The target was a small, mostly helical stretch of a HEAT repeat domain-containing protein from an unclassified Bacillota bacterium. Its site combined a hydrophobic surface spanning several helices with a short loop and a polar edge. The binder was an antibody Fv.

Target sequence: MEHSFSPEQLRRILGSAEGRQLLALLASGGGERLRQAADAAKQGDHARAMELLRPVLNTEQAQALLRKLNG

Starting design: VH: EVQLQQSGPELVKPGASVKISCKASGYLFILDTYHWVKQSHGKSLEWVGYTWLLFGTTGYNQKFKSKATLTLDNSSRTAYMELRSLTSEDSAVYYCVRDMYSRDDGDKLYWGQGTTLTVSS VL: DIKMTQSPSSMYASLGERVTITCKASQGIYNYLSWFQQKPGKSPKTLIYRSSYLMDGVPSRFSGSGSGQDYSLTISSLEYEDMGIYYCLQHYRTKLTFGAGTKLELK

Folding the sequences together gives this model.
Amino acid sequence: MEHSFSPEQLRRILGSAEGRQLLALLASGGGERLRQAADAAKQGDHARAMELLRPVLNTEQAQALLRKLNG
Amino acid sequence: EVQLQQSGPELVKPGASVKISCKASGYLFILDTYHWVKQSHGKSLEWVGYTWLLFGTTGYNQKFKSKATLTLDNSSRTAYMELRSLTSEDSAVYYCVRDMYSRDDGDKLYWGQGTTLTVSS
Amino acid sequence: DIKMTQSPSSMYASLGERVTITCKASQGIYNYLSWFQQKPGKSPKTLIYRSSYLMDGVPSRFSGSGSGQDYSLTISSLEYEDMGIYYCLQHYRTKLTFGAGTKLELK
């Protein structure tokens, strides 16, 4: 699969405190979970990528950040 | 609740390019994957490709690799598909599909309303 | 690629009848299966996600079941508005693959 991204898209997310906090939560534990999820995504393994992230995303801390980012 | 709003119908000449948009509302755009699907009249659905901002990944069905370019603009929460070197075979309805994170139950799939592309010779 | 084999390709049913449509994946997909409906001239509408959960606003007469490779969609009591084409879709892998569809026609 080919890969691409936009630095401007990422800059907008990283520019908000809530976005940075969410990314920091996803990168917790030295970033291993996020790295493994990225590897799975690059291999087309959508389910594995999401299941690696879901335990962190489902926490109340992450949910509070998601609510602020969606508001 | 969650809406995907695609750009309006396009009537274009062979050889031209077109850029179709798909604006998402509600949730954090970065977590979701955005797919594009082609549906020709009387034919089954064909996956064109996807984008996923969080991981910086974009992937294509090999059939569409030289035809389509998929991009995202997170600030406007809009996914884009550009189709180039258009021929009558590209005439179809194109859908964006949002594979959206859902707490506890797994991911929900939402369909845009579709964009009709007519390439008139 | 994960092949999705859907059956039947078409069917006729009467109002009030119980209707079942099946979908078989070429490998286990761990309930990453959605069912969607497309009425003539309309865009697709997801009915069921993760094999068995109803999307908001979908009538309770729709239900999904299955695991592994074998999945089904059931309409417990067919209504006139249920006419259309039904598809399964797997998103276990990033490349989406679809069943060929089941055209549901009323007698």
């Amino acid at each position: 699969m080919e890969h691409s991204f936009s630095p401007e898209q990422l800059r907008r997310i990283l520019g908000s405190a809530e976005g940075r906090q969410l990314l920091a939560l996803l990168a917790s534990g030295g970033g291993e979970r996020l790295r493994q999820a990225a590897d799975a995504a690059k291999q087309g393994d959508h389910a594995r990528a999401m299941e690696l992230l879901r335990p962190v995303l489902n926490t109340e801390q992450a949910q509070a950040l998601l609510r602020k980012l969606n508001g | 609740e969650v809406q995907l709003q695609q750009s309006g119908p396009e009537l274009v000449k062979p050889g031209a390019s077109v850029k179709i948009s798909c604006k998402a509302s509600g949730y954090l755009f970065i977590l979701d994957t955005y797919h594009w699907v082609k549906q020709s009249h009387g034919k089954s659905l064909e996956w064109v490709g996807y984008t996923w901002l969080l991981f910086g990944t974009t992937g294509y069905n090999q059939k569409f690799k030289s035809k389509a370019t998929l991009t995202l603009d997170n600030s406007s929460r809009t996914a884009y598909m550009e189709l180039r070197s258009l021929t009558s075979e590209d005439s179809a309805v194109y859908y964006c599909v949002r594979d959206m994170y859902s707490r506890d139950d797994g991911d929900k799939l939402y369909w845009g309303q579709g964009t009709t592309l007519t390439v008139s010779s | 690629d994960i092949k999705m084999t859907q059956s039947p390709s078409s069917m006729y049913a009467s109002l009030g009848e119980r209707v079942t449509i099946t979908c078989k994946a070429s490998q286990g997909i761990y309930n990453y299966l959605s069912w969607f409906q497309q009425k003539p001239g309309k865009s697709p509408k997801t009915l069921i996600y993760r094999s068995s959960y109803l999307m908001d606003g979908v009538p309770s007469r729709f239900s999904g079941s299955g695991s592994g490779q074998d999945y089904s969609l059931t309409i417990s009591s067919l209504e006139y508005e249920d006419m259309g084409i039904y598809y399964c879709l797997q998103h276990y892998r990033t490349k989406l693959t679809f069943g060929a569809g089941t055209k549901l026609e009323l007698k």

All structures and outcomes here were computed, and none were measured. Numbering runs sequentially along each chain. Antibody residues are marked heavy or light, and unmarked residues belong to the target.

In the starting model, heavy W52 and F55 of CDR-H2 covered a patch that included A37, A38, A41, M50 and L53. Heavy CDR-H3 met the polar edge at R54, N58, E60 and Q63, while light CDR-L3 ran along the loop around G44. Each mutant was built on and compared with the template, meaning the best design so far.

The first mutant, heavy G26R + light T94I, performed about as well as the template in silico. Heavy position 26, in CDR-H1, only grazed N70 with either residue. Light I94, in CDR-L3, lacked threonine's hydroxyl and lost its hydrogen bond to G44, but kept the main-chain bond and packed against H46 in place of M1. The hydroxyl therefore seemed dispensable.

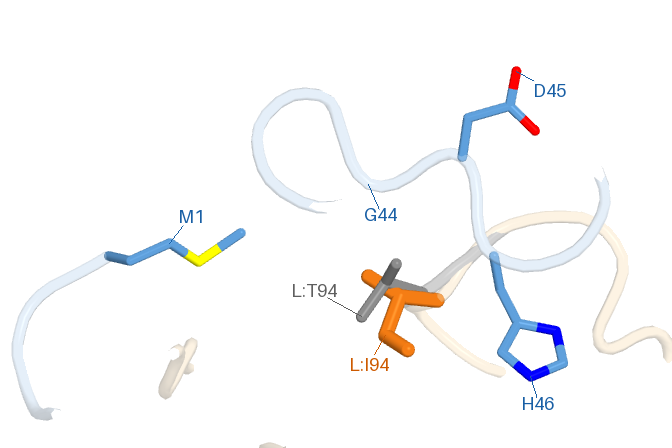
Light T94I is shown near M1, G44 and H46, with the old side chain gray, the new one orange and target residues blue. Here and below, any dashes link polar atoms that lie close in one sampled model; the discussion ignores those that don't recur across predictions.

For heavy G56V + G59L + Y101F, the predicted effect was neutral. Both CDR-H2 positions remained marginal to the interface. In CDR-H3, heavy F101 gave up tyrosine's hydrogen bonds to L57, N58 and Q63, yet still lay against M50 and L57 and now met R54. This suggested that the ring mattered more than its hydroxyl.

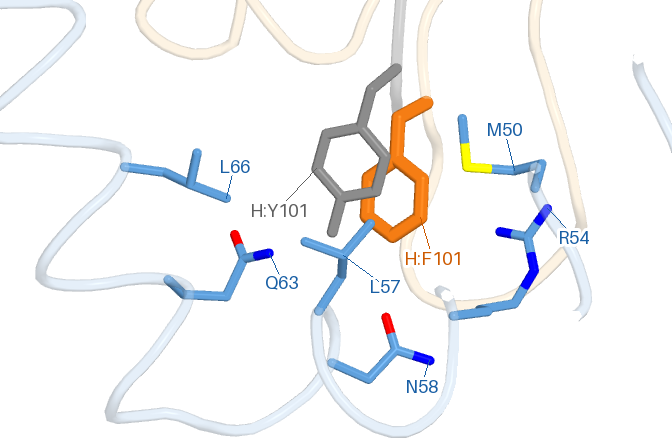
Heavy Y101F is shown with M50, R54, L57, N58 and Q63.

Heavy L31M + T58H left the prediction essentially unchanged. The methionine in CDR-H1 kept hydrophobic contact with L57 but not L66. The histidine in CDR-H2 dropped threonine's hydrogen bonds to H3 and S4, a hint that the target's N-terminal end offered little anchorage.

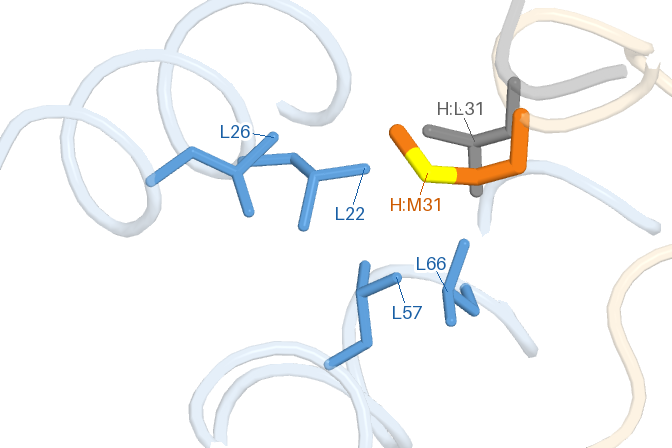
Heavy L31M is shown beside L57 and L66.

Next came heavy G26R + S102N, which matched the template in silico. The arginine again only brushed N70. Heavy position 102 bonded to R54 through its backbone, so asparagine could preserve the interaction that serine had made.

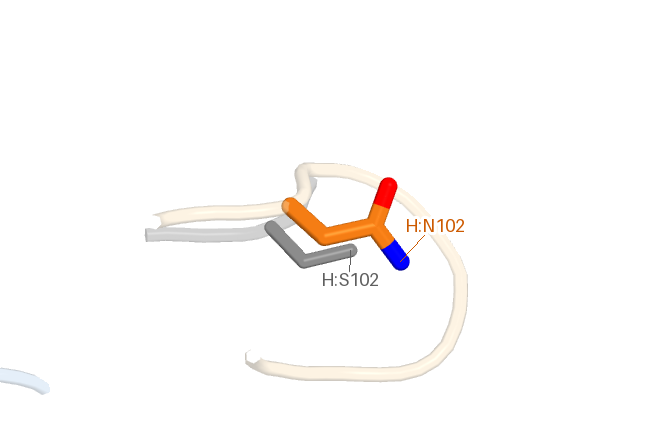
Heavy S102N is shown, with no target residue near enough to draw.

Heavy I30V + L54W + light R93I underperformed by a wide margin in silico. Heavy V30 still rested on I13, and heavy W54 packed against L23 and L26, which leucine had hardly reached. Light I93, however, could not replace arginine's hydrogen bonds to the backbone of Q43 and G44. Losing that hold on the loop was a plausible cause, although the bulky tryptophan could also have contributed.

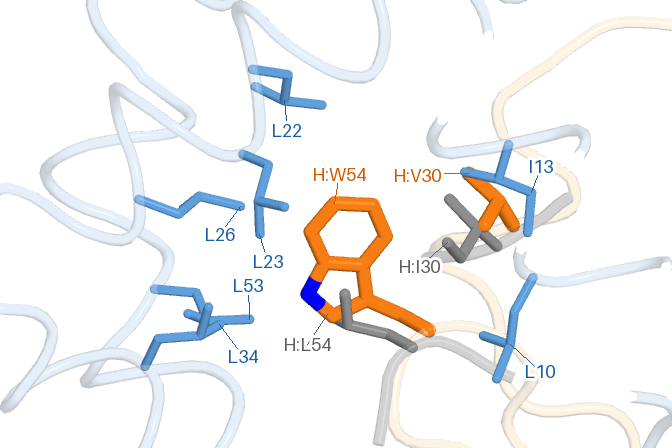
Heavy L54W and I30V are shown among I13, L23 and L26.

The predicted effect of heavy G26Q + F55T was strongly negative. The glutamine made no lasting contact. Heavy T55 retained A37 and A38 but lost A41 and L53, and light R93 lost its bonds to the loop. Neighbouring heavy residues picked up some of the packing, but a small polar side chain was probably a poor substitute for a ring over this alanine-rich surface.

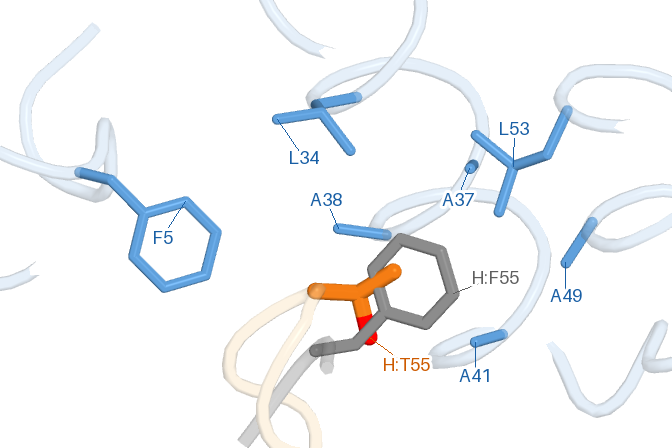
Heavy F55T is shown against A37, A38, A41 and L53.

With heavy I30V + T58K, the design ran level with the template in silico. The shorter valine slipped off I13, while heavy N74 gained a bond to that residue's backbone. The lysine lost the bonds to H3 and S4. Since valine was tolerated here, it became a less likely culprit in the earlier mutant carrying heavy I30V.

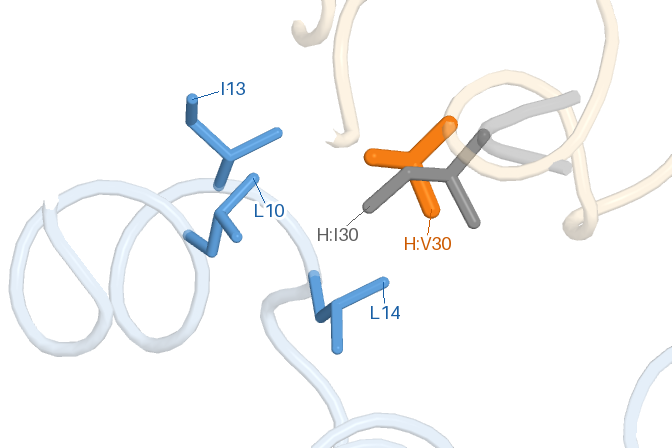
Heavy I30V is shown near L10, I13 and L14.

Heavy Y50Q + T57D + D107W had a large negative predicted effect. The complex could not be modelled reliably, leaving only the old contacts as clues. Heavy Y50 had packed on M1 and heavy T57 on H3, while heavy D107 in CDR-H3 had bonded to H46 and formed a salt bridge with R54. Tryptophan could not supply that negative charge, but the edits could not be judged separately.

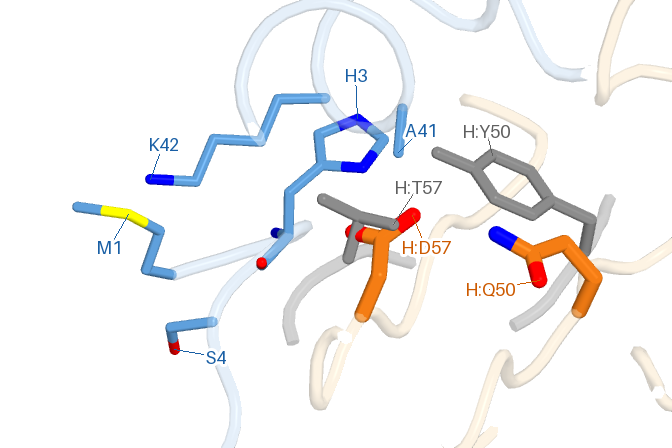
Heavy T57D and Y50Q are shown with M1, H3 and S4.

Heavy G56S + D99K underperformed in silico. Neither new residue held steady contact, and the CDR-H3 hydrogen bond from heavy D99 to H46 was gone. The antibody shifted, separating heavy I30 from I13 and heavy Y101 from Q63. Reversing the charge near H46 may have driven this movement, since the glycine had contributed little contact.

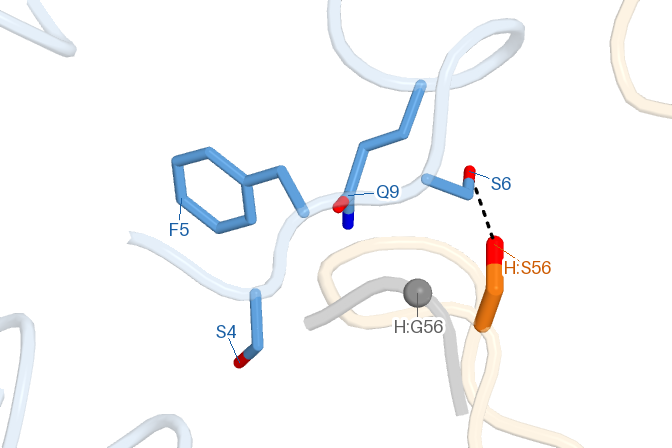
Heavy G56S is shown near S4, F5, S6 and Q9.

For heavy L53S + G59K + Y101F, the predicted effect was sharply negative. No dependable binding arrangement emerged. The phenylalanine had been tolerated before, so suspicion fell on the CDR-H2 edits or on the combination. Serine removed a hydrophobic side chain that had rested on Q9, and lysine placed a long charged group where glycine had skimmed M1 and E2.

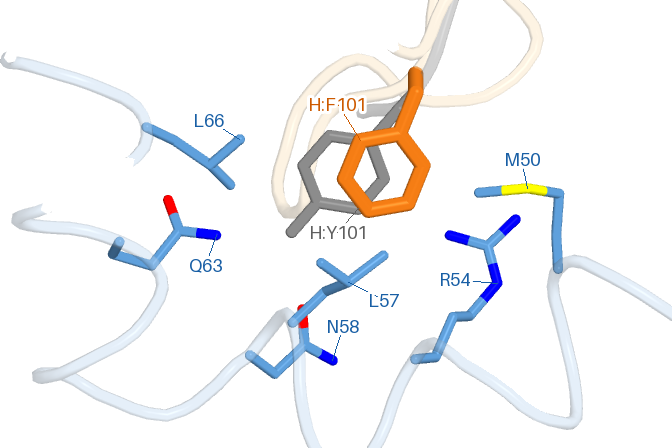
Heavy Y101F is shown among M50, L57, N58, Q63 and L66.

Heavy G56A + light Y32V + R93Y greatly underperformed the template in silico. Again, the placement of the antibody was too uncertain to read. In CDR-L1, light Y32 had packed on A47 and hydrogen-bonded to E51, a bond valine could not make. Light R93 had held the loop backbone. Removing both side chains seemed a likelier explanation than adding a methyl group at heavy position 56.

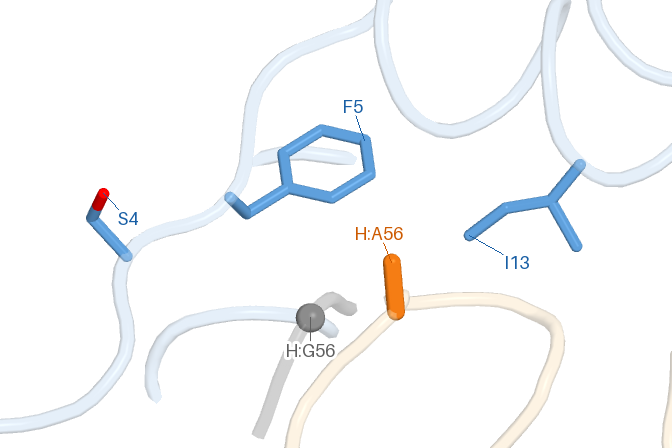
Heavy G56A is shown near S4, F5 and I13.

Heavy L53F + T58E + light R50G made no appreciable predicted difference. The phenylalanine exchanged Q9 for the hydrophobic F5, L10 and I13, while the glutamate lost the bonds to H3 and S4. In CDR-L2, glycine removed a positive charge close to R54, which then bonded with heavy D104 and light Y32. These changes looked chemically favorable on balance, but either mattered little or offset one another.

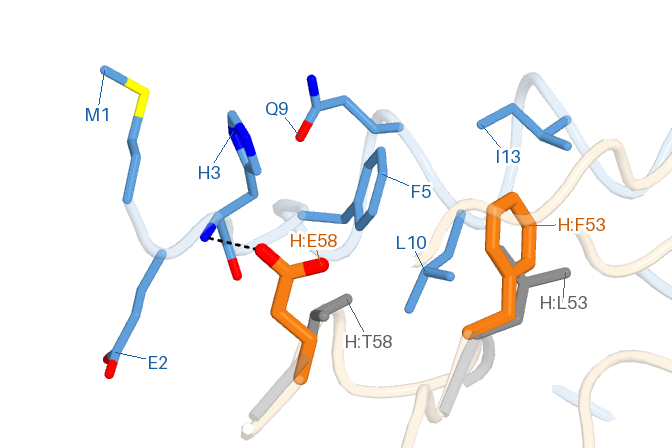
Heavy L53F and T58E are shown with H3, F5, L10 and I13.

The predicted effect of heavy I30Y + light R93N was negative. The tyrosine packed on L14 instead of I13. Asparagine, though polar, was apparently too short to reproduce arginine's bonds to Q43 and G44. Every replacement of light R93 had now accompanied a decline, which implicated that residue without isolating it.

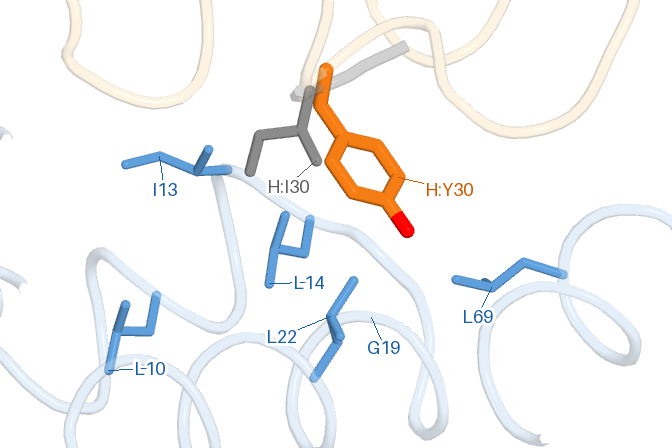
Heavy I30Y is shown beside I13 and L14.

Heavy Y50P + T57N + light Y32N underperformed severely in silico. Both heavy positions lost contact, and light N32 no longer bonded to E51 and scarcely reached A47. The antibody moved, costing heavy Y101 its packing on L57 and heavy S102 its bond to R54. The missing light-chain ring could have been responsible, as could a proline distorting the base of CDR-H2.

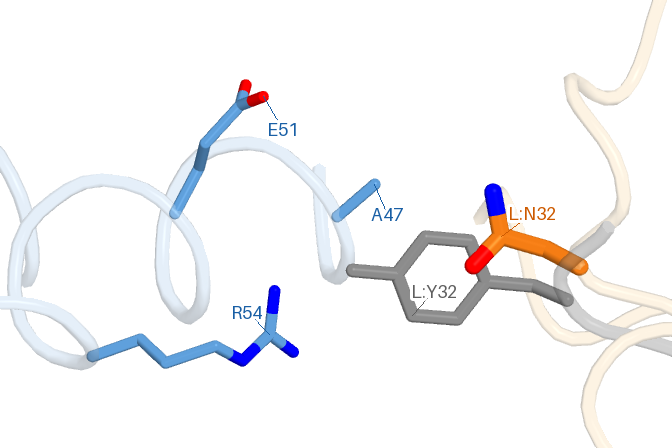
Light Y32N is shown with A47, E51 and R54.

Heavy L31I + S102R outperformed the template in silico. Isoleucine kept leucine's packing on L57 and L66, and arginine kept the backbone bond to R54. Elsewhere, heavy R77 in the framework gained packing and a hydrogen bond at N70, while heavy L53 left Q9. The edited residues' own contacts did not explain the gain, which may have come from a subtle repositioning. Both edits were carried forward in the new template.

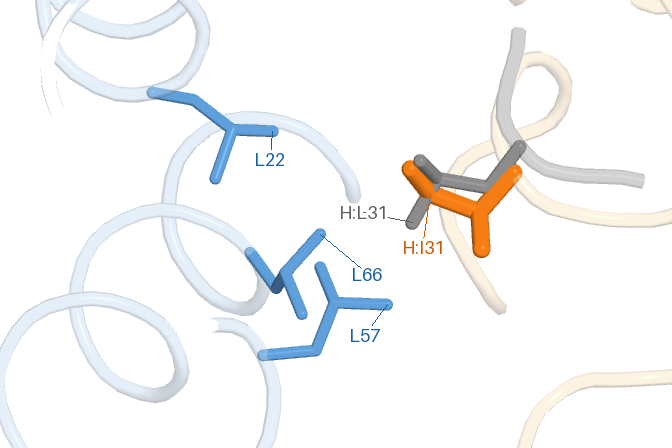
Heavy L31I is shown with L22, L57 and L66.

On that template, heavy L54F + light Y92L had a neutral predicted effect. The phenylalanine packed against L26, L34 and L53, showing that an aromatic ring could fit here, though added contact did not guarantee improvement. Light L92 kept the packing and main-chain bond at A47 and added a main-chain bond to H46, so tyrosine appeared unnecessary at this CDR-L3 position.

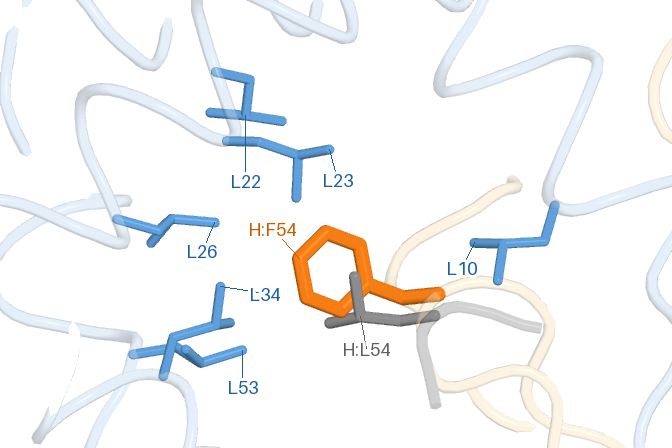
Heavy L54F is shown among L26, L34 and L53.

For heavy G56L + D105N + light Y92T, the predicted effect was positive. Heavy L56 brought a hydrophobic side chain onto F5, and heavy position 105 in CDR-H3 stayed clear of the target. Light T92 gave up packing on A47 but made main-chain bonds to both H46 and A47. Nearby, light Y32 gained contacts with H46 and R54, and light R50 formed a salt bridge with E51. A better-seated light chain may have helped, but no single edit could be credited. All three entered the template.

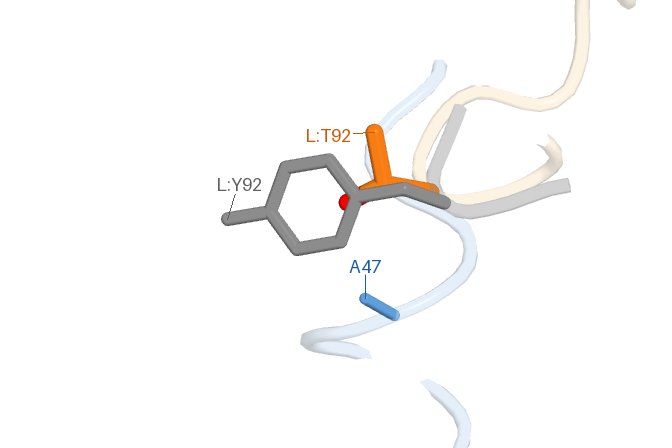
Light Y92T is shown next to A47.

Heavy L56G + T57L + light T94V performed on a par with that template in silico. Restoring glycine traded the packing on F5 for a main-chain bond to S6, while heavy L57 reached A41 and K42. Light V94 kept its main-chain bond to G44 and added packing on M1. Heavy L56 thus seemed replaceable, at least with these accompanying edits, and the template was retained.

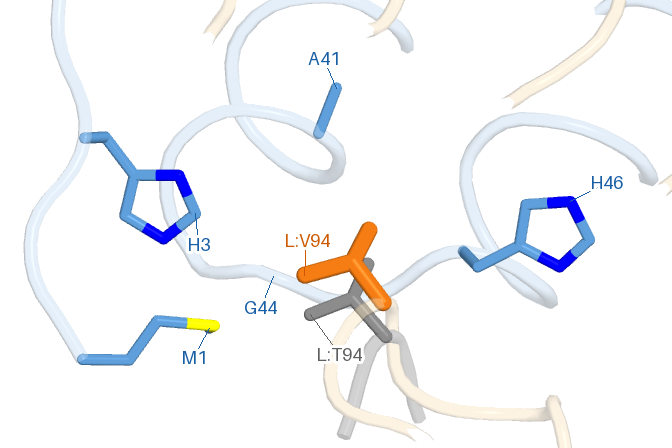
Light T94V is shown with M1, G44 and H46.

The best design overall was therefore heavy L31I + S102R + G56L + D105N + light Y92T. It outperformed the starting antibody in silico, and its interface was modelled with confidence.

Final design: VH: EVQLQQSGPELVKPGASVKISCKASGYLFIIDTYHWVKQSHGKSLEWVGYTWLLFLTTGYNQKFKSKATLTLDNSSRTAYMELRSLTSEDSAVYYCVRDMYRRDNGDKLYWGQGTTLTVSS VL: DIKMTQSPSSMYASLGERVTITCKASQGIYNYLSWFQQKPGKSPKTLIYRSSYLMDGVPSRFSGSGSGQDYSLTISSLEYEDMGIYYCLQHTRTKLTFGAGTKLELK

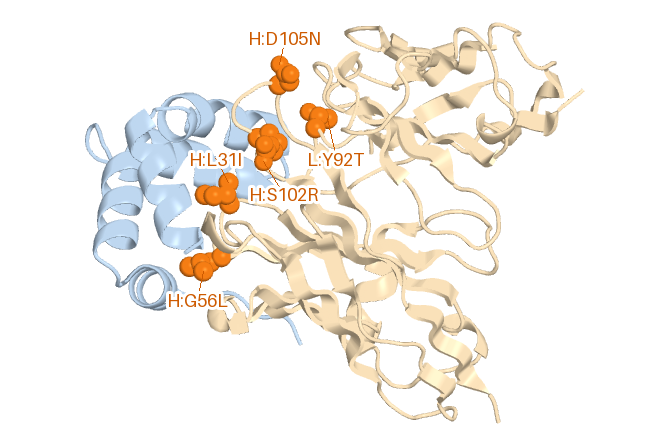
The whole final complex is shown with the target pale blue, the binder pale orange and side chains differing from the start as orange spheres.

The predictions favored a hydrophobic core with polar anchors around it. Large aromatics at heavy W52 and F55 covered the surface from A37 to L53, although heavy W52 was never varied. Around L57, heavy position 101 suited an aromatic ring and heavy position 31 a nonpolar side chain, with isoleucine in the best design. The polar anchors were light R93 on the backbone of Q43 and G44, light Y32 at A47 and E51, heavy D107 opposite R54, and the untested heavy R103 opposite E60. Light positions 92 and 94 and heavy position 102 bonded largely through their backbones and accepted varied side chains, while heavy position 58 accepted every replacement tried.

The predictions argued against shrinking heavy F55 or light Y32, replacing light R93, or giving up the acids at heavy positions 99 and 107. Removing the ring of heavy Y50 or making heavy L53 small and polar also looked risky. Each warning came from combined edits, so the safest reading was to preserve the aromatic core and its polar anchors together.